# Substitutions in a helical minibinder against an MD-2-related lipid-recognition protein

The target, a eukaryotic MD-2-related lipid-recognition domain-containing protein: MIRNIIALTLFIAYVQARNTTFTNCSEKGVIKFVNVEPCDSDPCTFTSGQEVHLNGVLVSPAASNSPQLKVTVKVAGIYFNYPGVSSDACDYLSCPLEADVDTPFALSLKVLSLPLPLETQIRFQLLDSDGSELNCGETTVRVE

The starting minibinder, 63 residues long: NHGLSLEEQLAVNIKRLENLDVAMELLPMQPEDSSEARMEKFRQIVQKTKITRRRIEEILAQL

Co-folded model of the target and the binder:
């Protein structure tokens, strides 16, 4: 009797993901964590044109029916809007946004094609429709 | 500054020029900016570039 022992080797295409260091930059909002995929260092290092996936949990200090997302990068001390990101935060989290409730979010970004390597700060602001700030998270990233 | 060698200071300032070049590339990618806002960012980039180039020249003169 011949038993074939099949070693079931799970081929894991290992994509590294990290809970990254995000600084809360809002007065009242909380960002509980942000996980970034792919990322194998802190700061995360990306290449131009790379697809990056973020997920995490935030707690808003106020309810909002139409929260807005603003994404900015700081380059040479000047803030620039990150292009190609929908400002409708309901694309990334369940609306209406509830006050003081753990709210999961998920976002995909394409890394801009840059002419030179850059280490910079990227800021994610969640705003109410009147422009008042709900949440703010900031992290350092590197693009090579 | 404090504690940086002239060579380290030079490297920092060269990196600042590179970052200012990236800032200039981002400027036309701001479709929501008014003409006035874009011009103000342009002026800031130009002024920071001038200061940084002068700093590099000063460092090179000491080497």
């Amino acid at each position: 009797m011949i038993r074939n022992i099949i070693a079931l080797t799970l081929f894991i295409a290992y994509v590294q993901a990290r809970n990254t260091t995000f600084t809360n930059c809002s007065e009242k909002g909380v960002i509980k964590f942000v996980n970034v995929e792919p990322c194998d260092s802190d700061p995360c290092t990306f290449t131009s044109g790379q697809e990056v996936h973020l997920n995490g949990v935030l707690v808003s200090p106020a309810a909002s029916n139409s929260p807005q997302l603003k994404v900015t990068v700081k380059v040479a001390g000047i803030y620039f809007n990150y292009p190609g990101v929908s400002s409708d935060a309901c694309d990334y989290l369940s609306c209406p946004l509830e006050a003081d409730v753990d709210t999961p979010f998920a976002l995909s970004l394409k890394v801009l094609s840059l002419p030179l390597p850059l280490e910079t700060q990227i800021r994610f602001q969640l705003l109410d429709s009147d422009g008042s700030e709900l949440n703010c998270g900031e992290t350092t990233v590197r693009v090579e | 500054n404090h504690g940086l060698s002239l060579e380290e200071q030079l490297a920092v300032n060269i990196k600042r020029l590179e970052n200012l070049d990236v800032a200039m590339e981002l400027l036309p990618m701001q479709p929501e900016d008014s003409s006035e806002a874009r011009m103000e960012k342009f002026r800031q980039i130009v002024q920071k570039t001038k200061i940084t180039r002068r700093r590099i020249e000063e460092i090179l003169a000491q080497l």

The site is built from two largely hydrophobic stretches of the target, V75 to P83 and L112 to L118. Every residue numbered 75 or higher here is the target's, and every lower number is the binder's. The structures and binding effects described, however plausible, are computed and have not been measured.

The binder's first helix lies across both stretches. L20 touches A76, A23 and L26 meet V75 and F80, V22 bridges V75 and L116, E18 rests on L116 and E25 on P115, and K15 hydrogen-bonds to the backbone of P117. In the connecting loop, M29 touches P83, while Q30 engages F80 and N81. The second helix puts K41, I45 and K48 against I78, with K41 also bonding to the backbone of Y79.

Each round starts from the best design so far, called the parent sequence.

## The first helix and the target's loops

Round 1 combines V22→I and E25→F. The valine sits against V75 and L116, and the glutamate against P115. Set against the starting design, this variant is a stronger predicted binder.

I22 keeps both partners and also reaches L118, while F25 covers L114 as well as P115. A23 loses its contact with V75. The likely gain is more buried nonpolar surface, with an aromatic ring suiting a leucine and a proline better than a carboxylate does, though this round cannot divide the credit. Both substitutions enter the parent sequence.

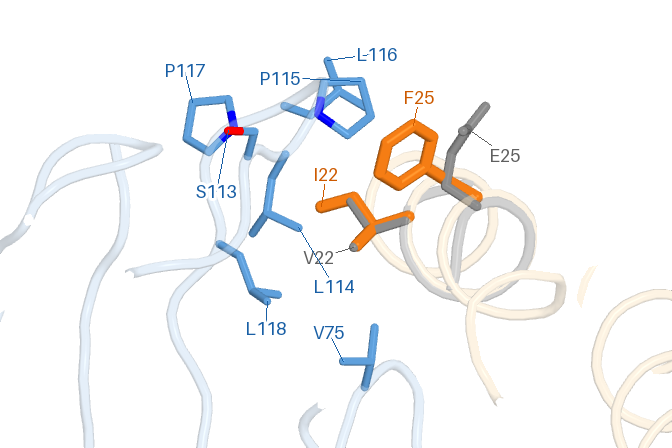
V22→I and E25→F beside target V75 and S113 to L118, with old side chains in gray, new ones in orange and target residues in blue. Each close-up shows one of several predicted models, with close polar atoms joined by dashes; a bond that most other predictions lack is treated as absent in the text.

Round 2 makes R16→M, replacing a first-helix arginine that has no lasting contact with the target. The substitution renders the binder more potent in the prediction.

M16 lies against A76, and N19, a helical turn along, now touches that alanine too. Methionine is flexible and uncharged, so it probably settles over a small nonpolar residue more easily than arginine, whose charged tip prefers water. M16 is carried forward with I22 and F25.

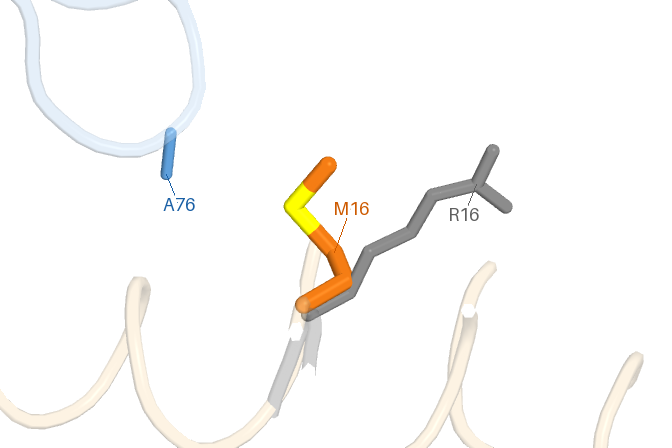
R16→M beside target A76.

Round 3 pairs K15→Q with R53→K. K15 donates a hydrogen bond to the backbone of P117, while R53, in the second helix, has no steady partner on the target. According to the prediction, the variant binds about as well as the parent sequence. Q15 only grazes P117, and K53 stays off the target. Neither is kept.

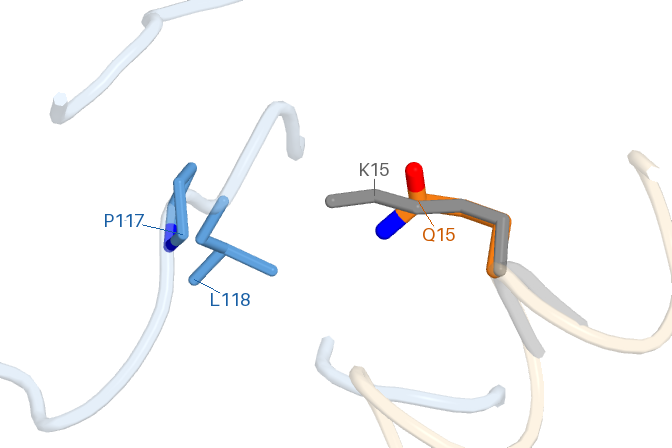
K15→Q, one of this round's substitutions, near target P117 and L118.

Round 4 tries K15→Q alone, again replacing the lysine bonded to P117. On this prediction, binding would be essentially unchanged, so the lysine stays. The glutamine loses the hydrogen bond, which suggests that the bond is worth little, perhaps because water can satisfy the same backbone carbonyl.

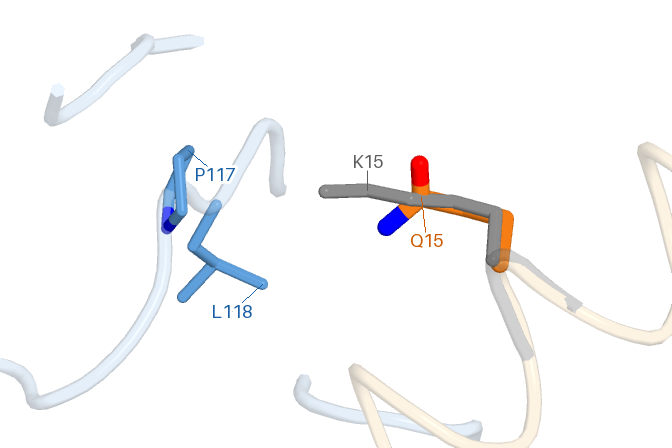
K15→Q near target P117 and L118.

## The connecting loop and the second helix

Round 5 brings M29→V together with Q44→R. In the parent sequence, M29 brushes P83 and L112, and Q44 rests on I78. This variant is a far weaker predicted binder and is dropped.

The binder adopts a different pose, in which neither new residue holds a contact. A β-branched valine might reshape the loop, or an arginine might sit poorly beside I78 and the binder's own K41 and K48. Either substitution, or both, could be responsible.

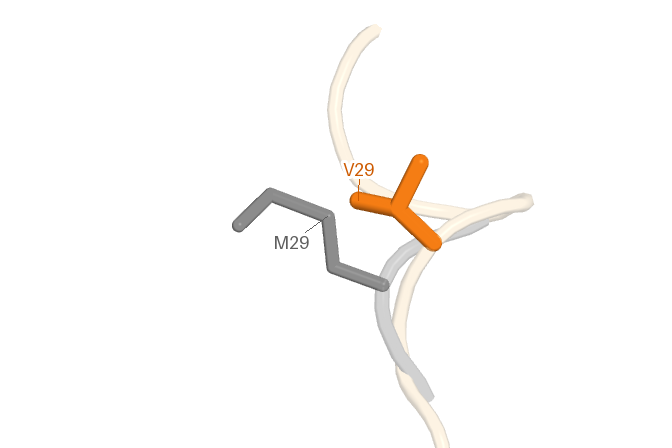
M29→V, with the old binder laid onto the new pose and no target residue near enough to draw.

Round 6 makes Q47→E and K50→R at second-helix positions that do not engage the target. The pair leaves the modelled binder neither more nor less potent. E47 and R50 find no partners either, and the parent sequence stands.

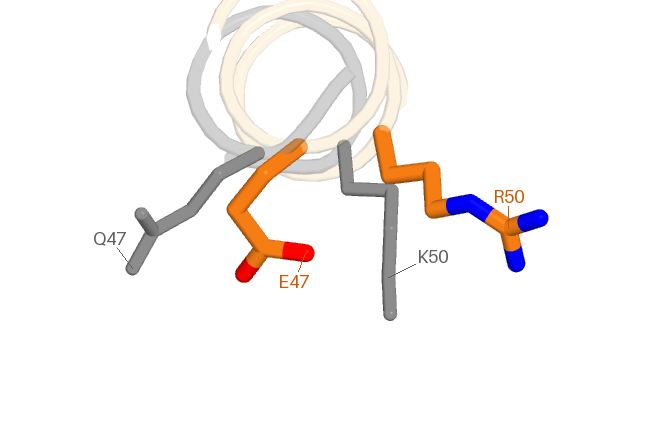
Q47→E and K50→R, with no target residue close enough to show.

Round 7 isolates Q47→E, putting a negative charge on a position outside the interface. The variant is predicted to bind much as the parent sequence does and is not adopted. E47 remains clear of the target, so its charge presumably faces solvent.

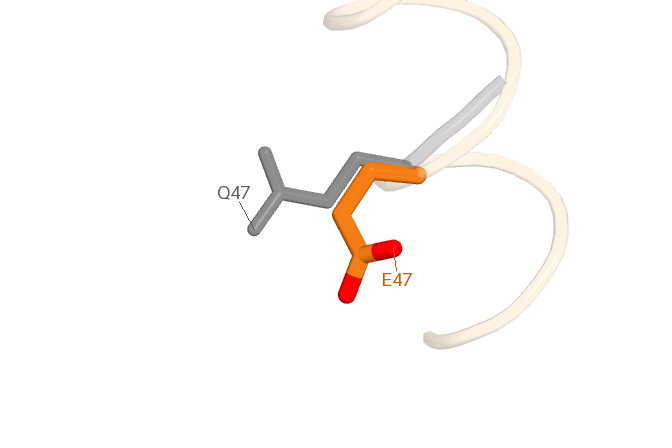
Q47→E, with no target residue within drawing range.

Round 8 takes K50→R by itself, at a lysine with no stable target contact. The computed effect on binding is negligible. Arginine preserves the charge and gains no contact, so K50 stays. With both halves neutral, round 6 does not seem to hide a gain cancelled by a loss.

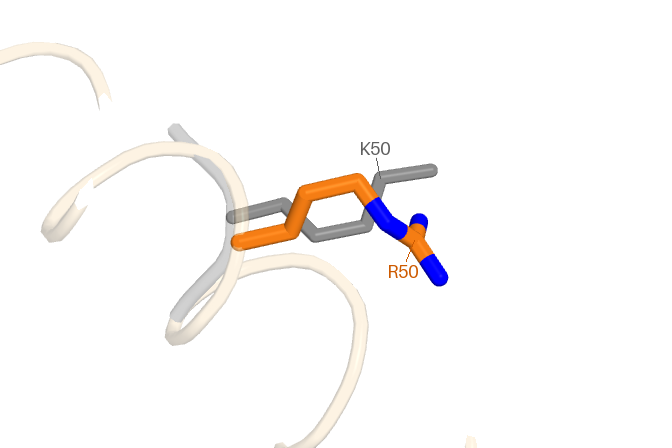
K50→R, with no target residue near enough to draw.

Round 9 joins Q47→E to R53→K, both at residues that stay off the target. Set against the parent sequence, this is an equivalent binder in the prediction. Neither replacement reaches the interface and neither is retained. These positions appear to tolerate conservative changes without profiting from them.

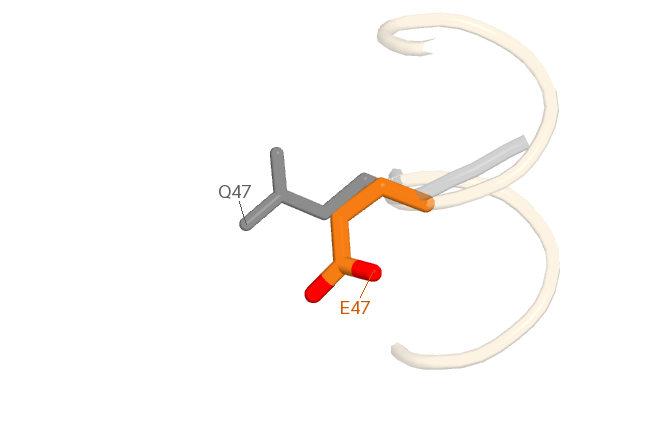
Q47→E, one of this round's substitutions, with no target residue in range.

## Around target L116

Round 10 makes D21→A, where the first-helix aspartate only skims L116. The substitution leaves predicted potency about where it was. A21 skims the same leucine, so removing a charge here apparently achieves little when no packing is added. D21 remains.

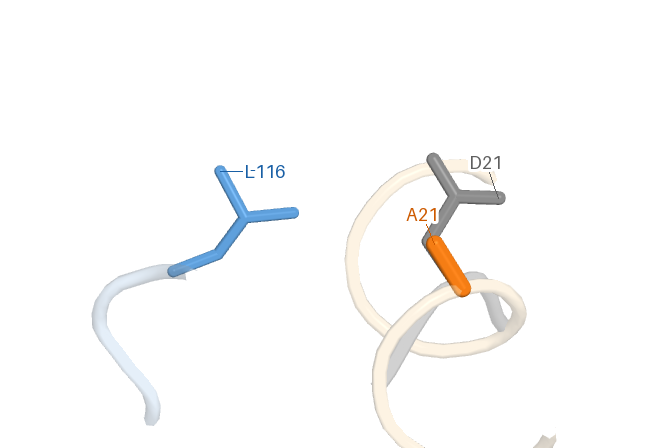
D21→A near target L116.

Round 11 is the reversion I22→V, at the isoleucine touching V75, L116 and L118. According to the prediction, the variant binds no differently from the parent sequence.

V22 holds V75 and L116 and touches L114 in place of L118. Either branched hydrophobe seems to serve, which points to E25→F as the main source of the gain in round 1, although this comparison is made with M16 present. The parent sequence keeps I22.

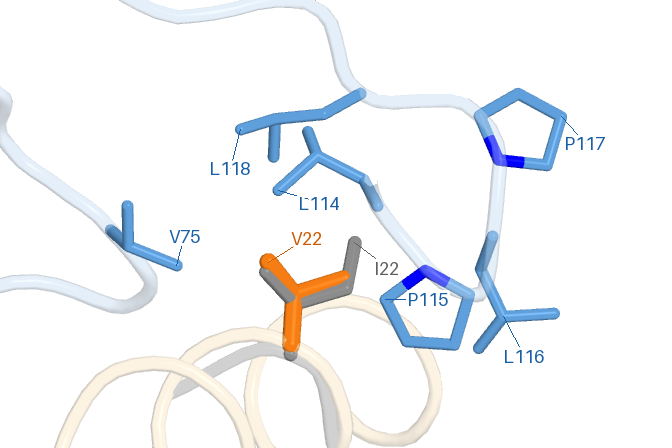
I22→V among target V75 and L114 to L118.

## Around target I78 and A76

Round 12 combines K15→L and Q44→W, replacing the lysine bonded to P117 and the glutamine resting on I78. On this prediction, the pair would make binding weaker, and it is discarded.

L15 has no steady contact. W44 still meets I78, but K48 loses its contact there, and K41 no longer bonds to the backbone of Y79. The bulky indole may be displacing its neighbours. Since losing the P117 bond costs little in round 4, tryptophan is the likelier cause, but L15 is not tested separately.

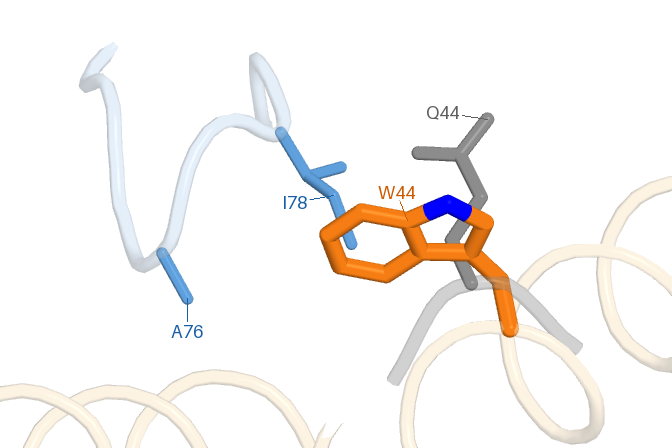
Q44→W near target A76 and I78.

Round 13 changes the same glutamine beside I78 with Q44→L. The result is an equivalent predicted binder, so Q44 stays. Leucine also lies against I78, suggesting that a medium-sized side chain is enough here and that extra hydrophobicity adds little.

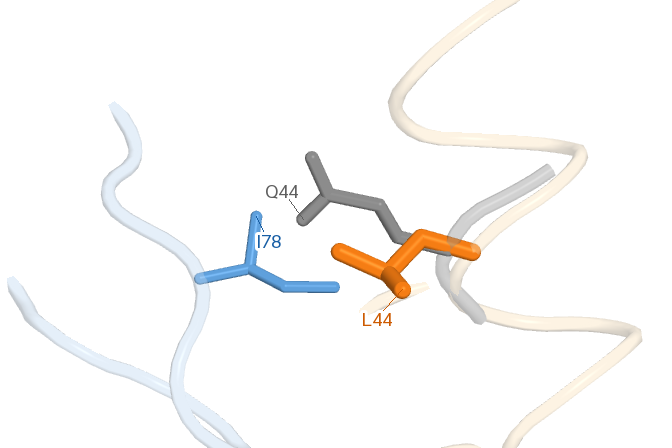
Q44→L beside target I78.

Round 14 makes L20→H at the first-helix leucine that sits on A76. This renders the binder far less potent in the prediction, and L20 is retained.

The pose changes, and H20 has no lasting hold on the target. A flat, polar imidazole is probably a poor substitute for leucine against an alanine methyl group. The size of the loss suggests that L20 helps position the whole helix.

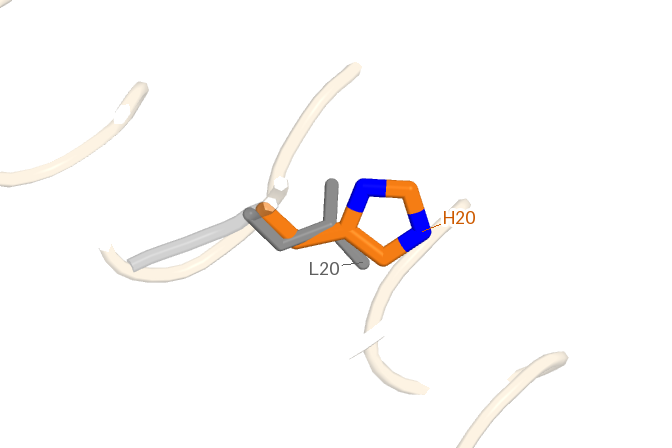
L20→H, with the old binder laid onto the new pose and no target residue close enough to show.

## The target loop at L114 and P115

Round 15 tries F25→L, where the ring covers L114 and P115. The variant is predicted to bind about as well as the parent sequence and is not taken up.

L25 makes only glancing contact with both residues. Because the looser packing costs so little, the benefit of E25→F may come as much from removing a charge beside a nonpolar loop as from adding a ring.

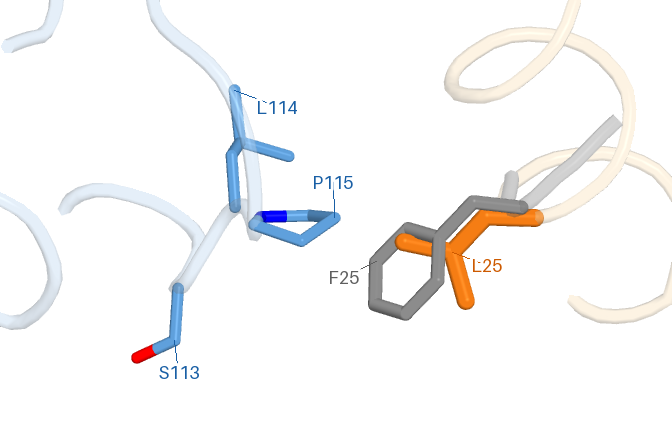
F25→L beside target S113, L114 and P115.

Round 16 makes F25→Y, adding a hydroxyl to that ring over L114 and P115. On this prediction, binding would be much the same, and F25 stays.

Y25 keeps P115 and hydrogen-bonds to the backbone of S113, but gives up the packing against L114. The new bond may merely offset that loss and the cost of taking the hydroxyl out of water.

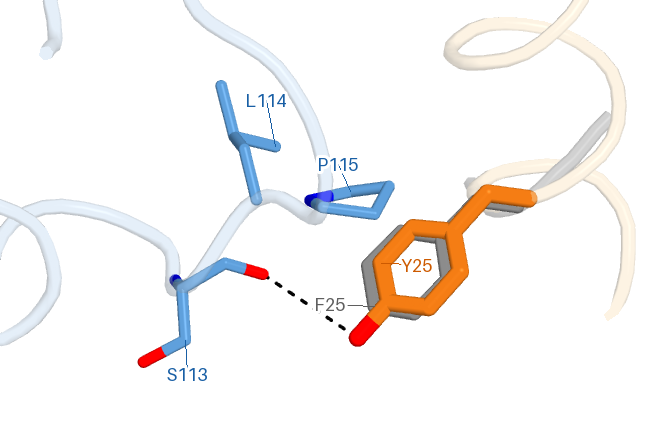
F25→Y beside target S113, L114 and P115.

## Along target A76 to N81

Round 17 makes Q30→K in the connecting loop. The glutamine lies against F80 and N81 and hydrogen-bonds to the N81 backbone. Set against the parent sequence, this variant is a much weaker predicted binder.

The binder sits differently, and K30 makes no stable contact. A neutral amide can both donate and accept hydrogen bonds along a strand, whereas lysine only donates and would bring a charge close to F80. That mismatch plausibly removes an anchor. Q30 is kept.

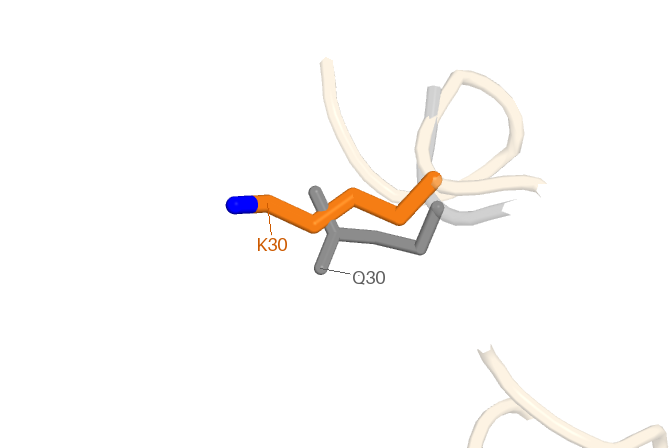
Q30→K, with the old binder laid onto the new pose and no target residue in drawing range.

Round 18 tries N19→D at the first-helix asparagine touching A76. It leaves the modelled binder neither more nor less potent, so N19 stays. Aspartate has nearly the same shape and keeps the contact, probably with its charge still exposed to water.

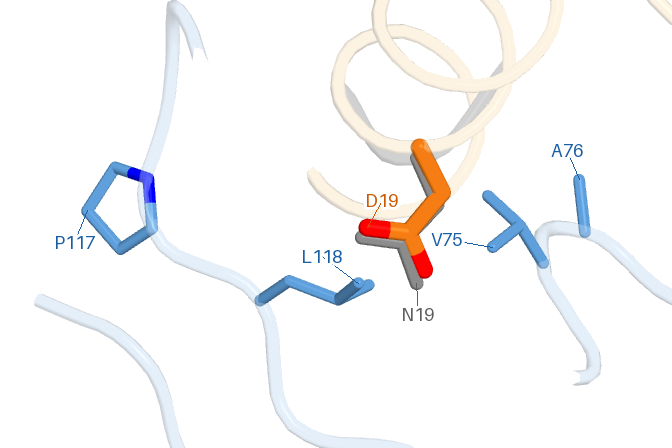
N19→D near target V75, A76, P117 and L118.

Round 19 makes K48→I, where the second-helix lysine leans on I78. According to the prediction, the variant binds about as well as the parent sequence, which keeps K48. Isoleucine touches the same residue, so the methylene groups of lysine may already supply the nonpolar contact needed.

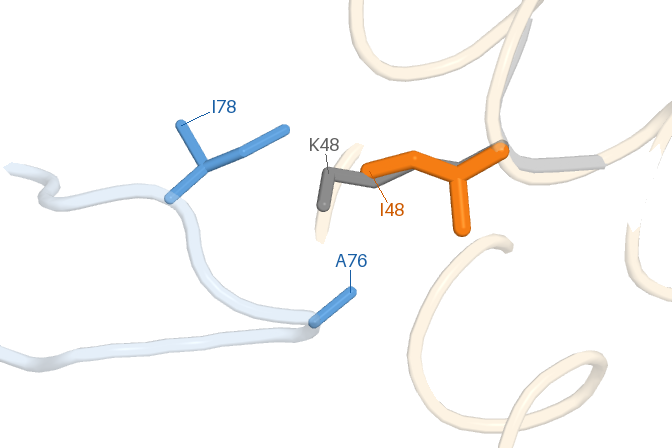
K48→I near target A76 and I78.

## The whole interface

The best design is the one from round 2. It carries R16→M, V22→I and E25→F, has a confidently modelled interface, and is predicted to bind far better than the starting design.

Its sequence: NHGLSLEEQLAVNIKMLENLDIAMFLLPMQPEDSSEARMEKFRQIVQKTKITRRRIEEILAQL

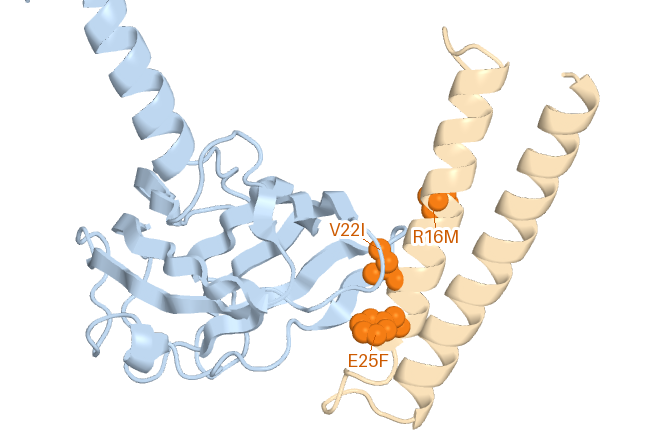
The whole final complex, with the target in pale blue, the binder in pale orange and the side chains of M16, I22 and F25 as orange spheres.

The predictions favor a first helix that presents a mostly nonpolar face to V75, A76 and the stretch from L114 to L118. That means methionine over arginine at 16, leucine at 20, isoleucine or valine at 22, and an uncharged, largely hydrophobic residue at 25, where phenylalanine, leucine and tyrosine fare alike. In the loop, they favor glutamine at 30 against F80 and the N81 backbone. E18, A23, L26 and K41 also form part of the interface, but no round varies them.

Around I78, glutamine or leucine serves at 44, and lysine or isoleucine at 48. The single substitutions tried at 15, 19 and 21, and the conservative changes at 47, 50 and 53, bring no predicted gain.

The predictions argue most clearly against histidine at 20 and lysine at 30, each of which alters the pose by itself. They also disfavor M29→V with Q44→R and, less severely, K15→L with Q44→W, though in neither pair can the loss be assigned to one substitution.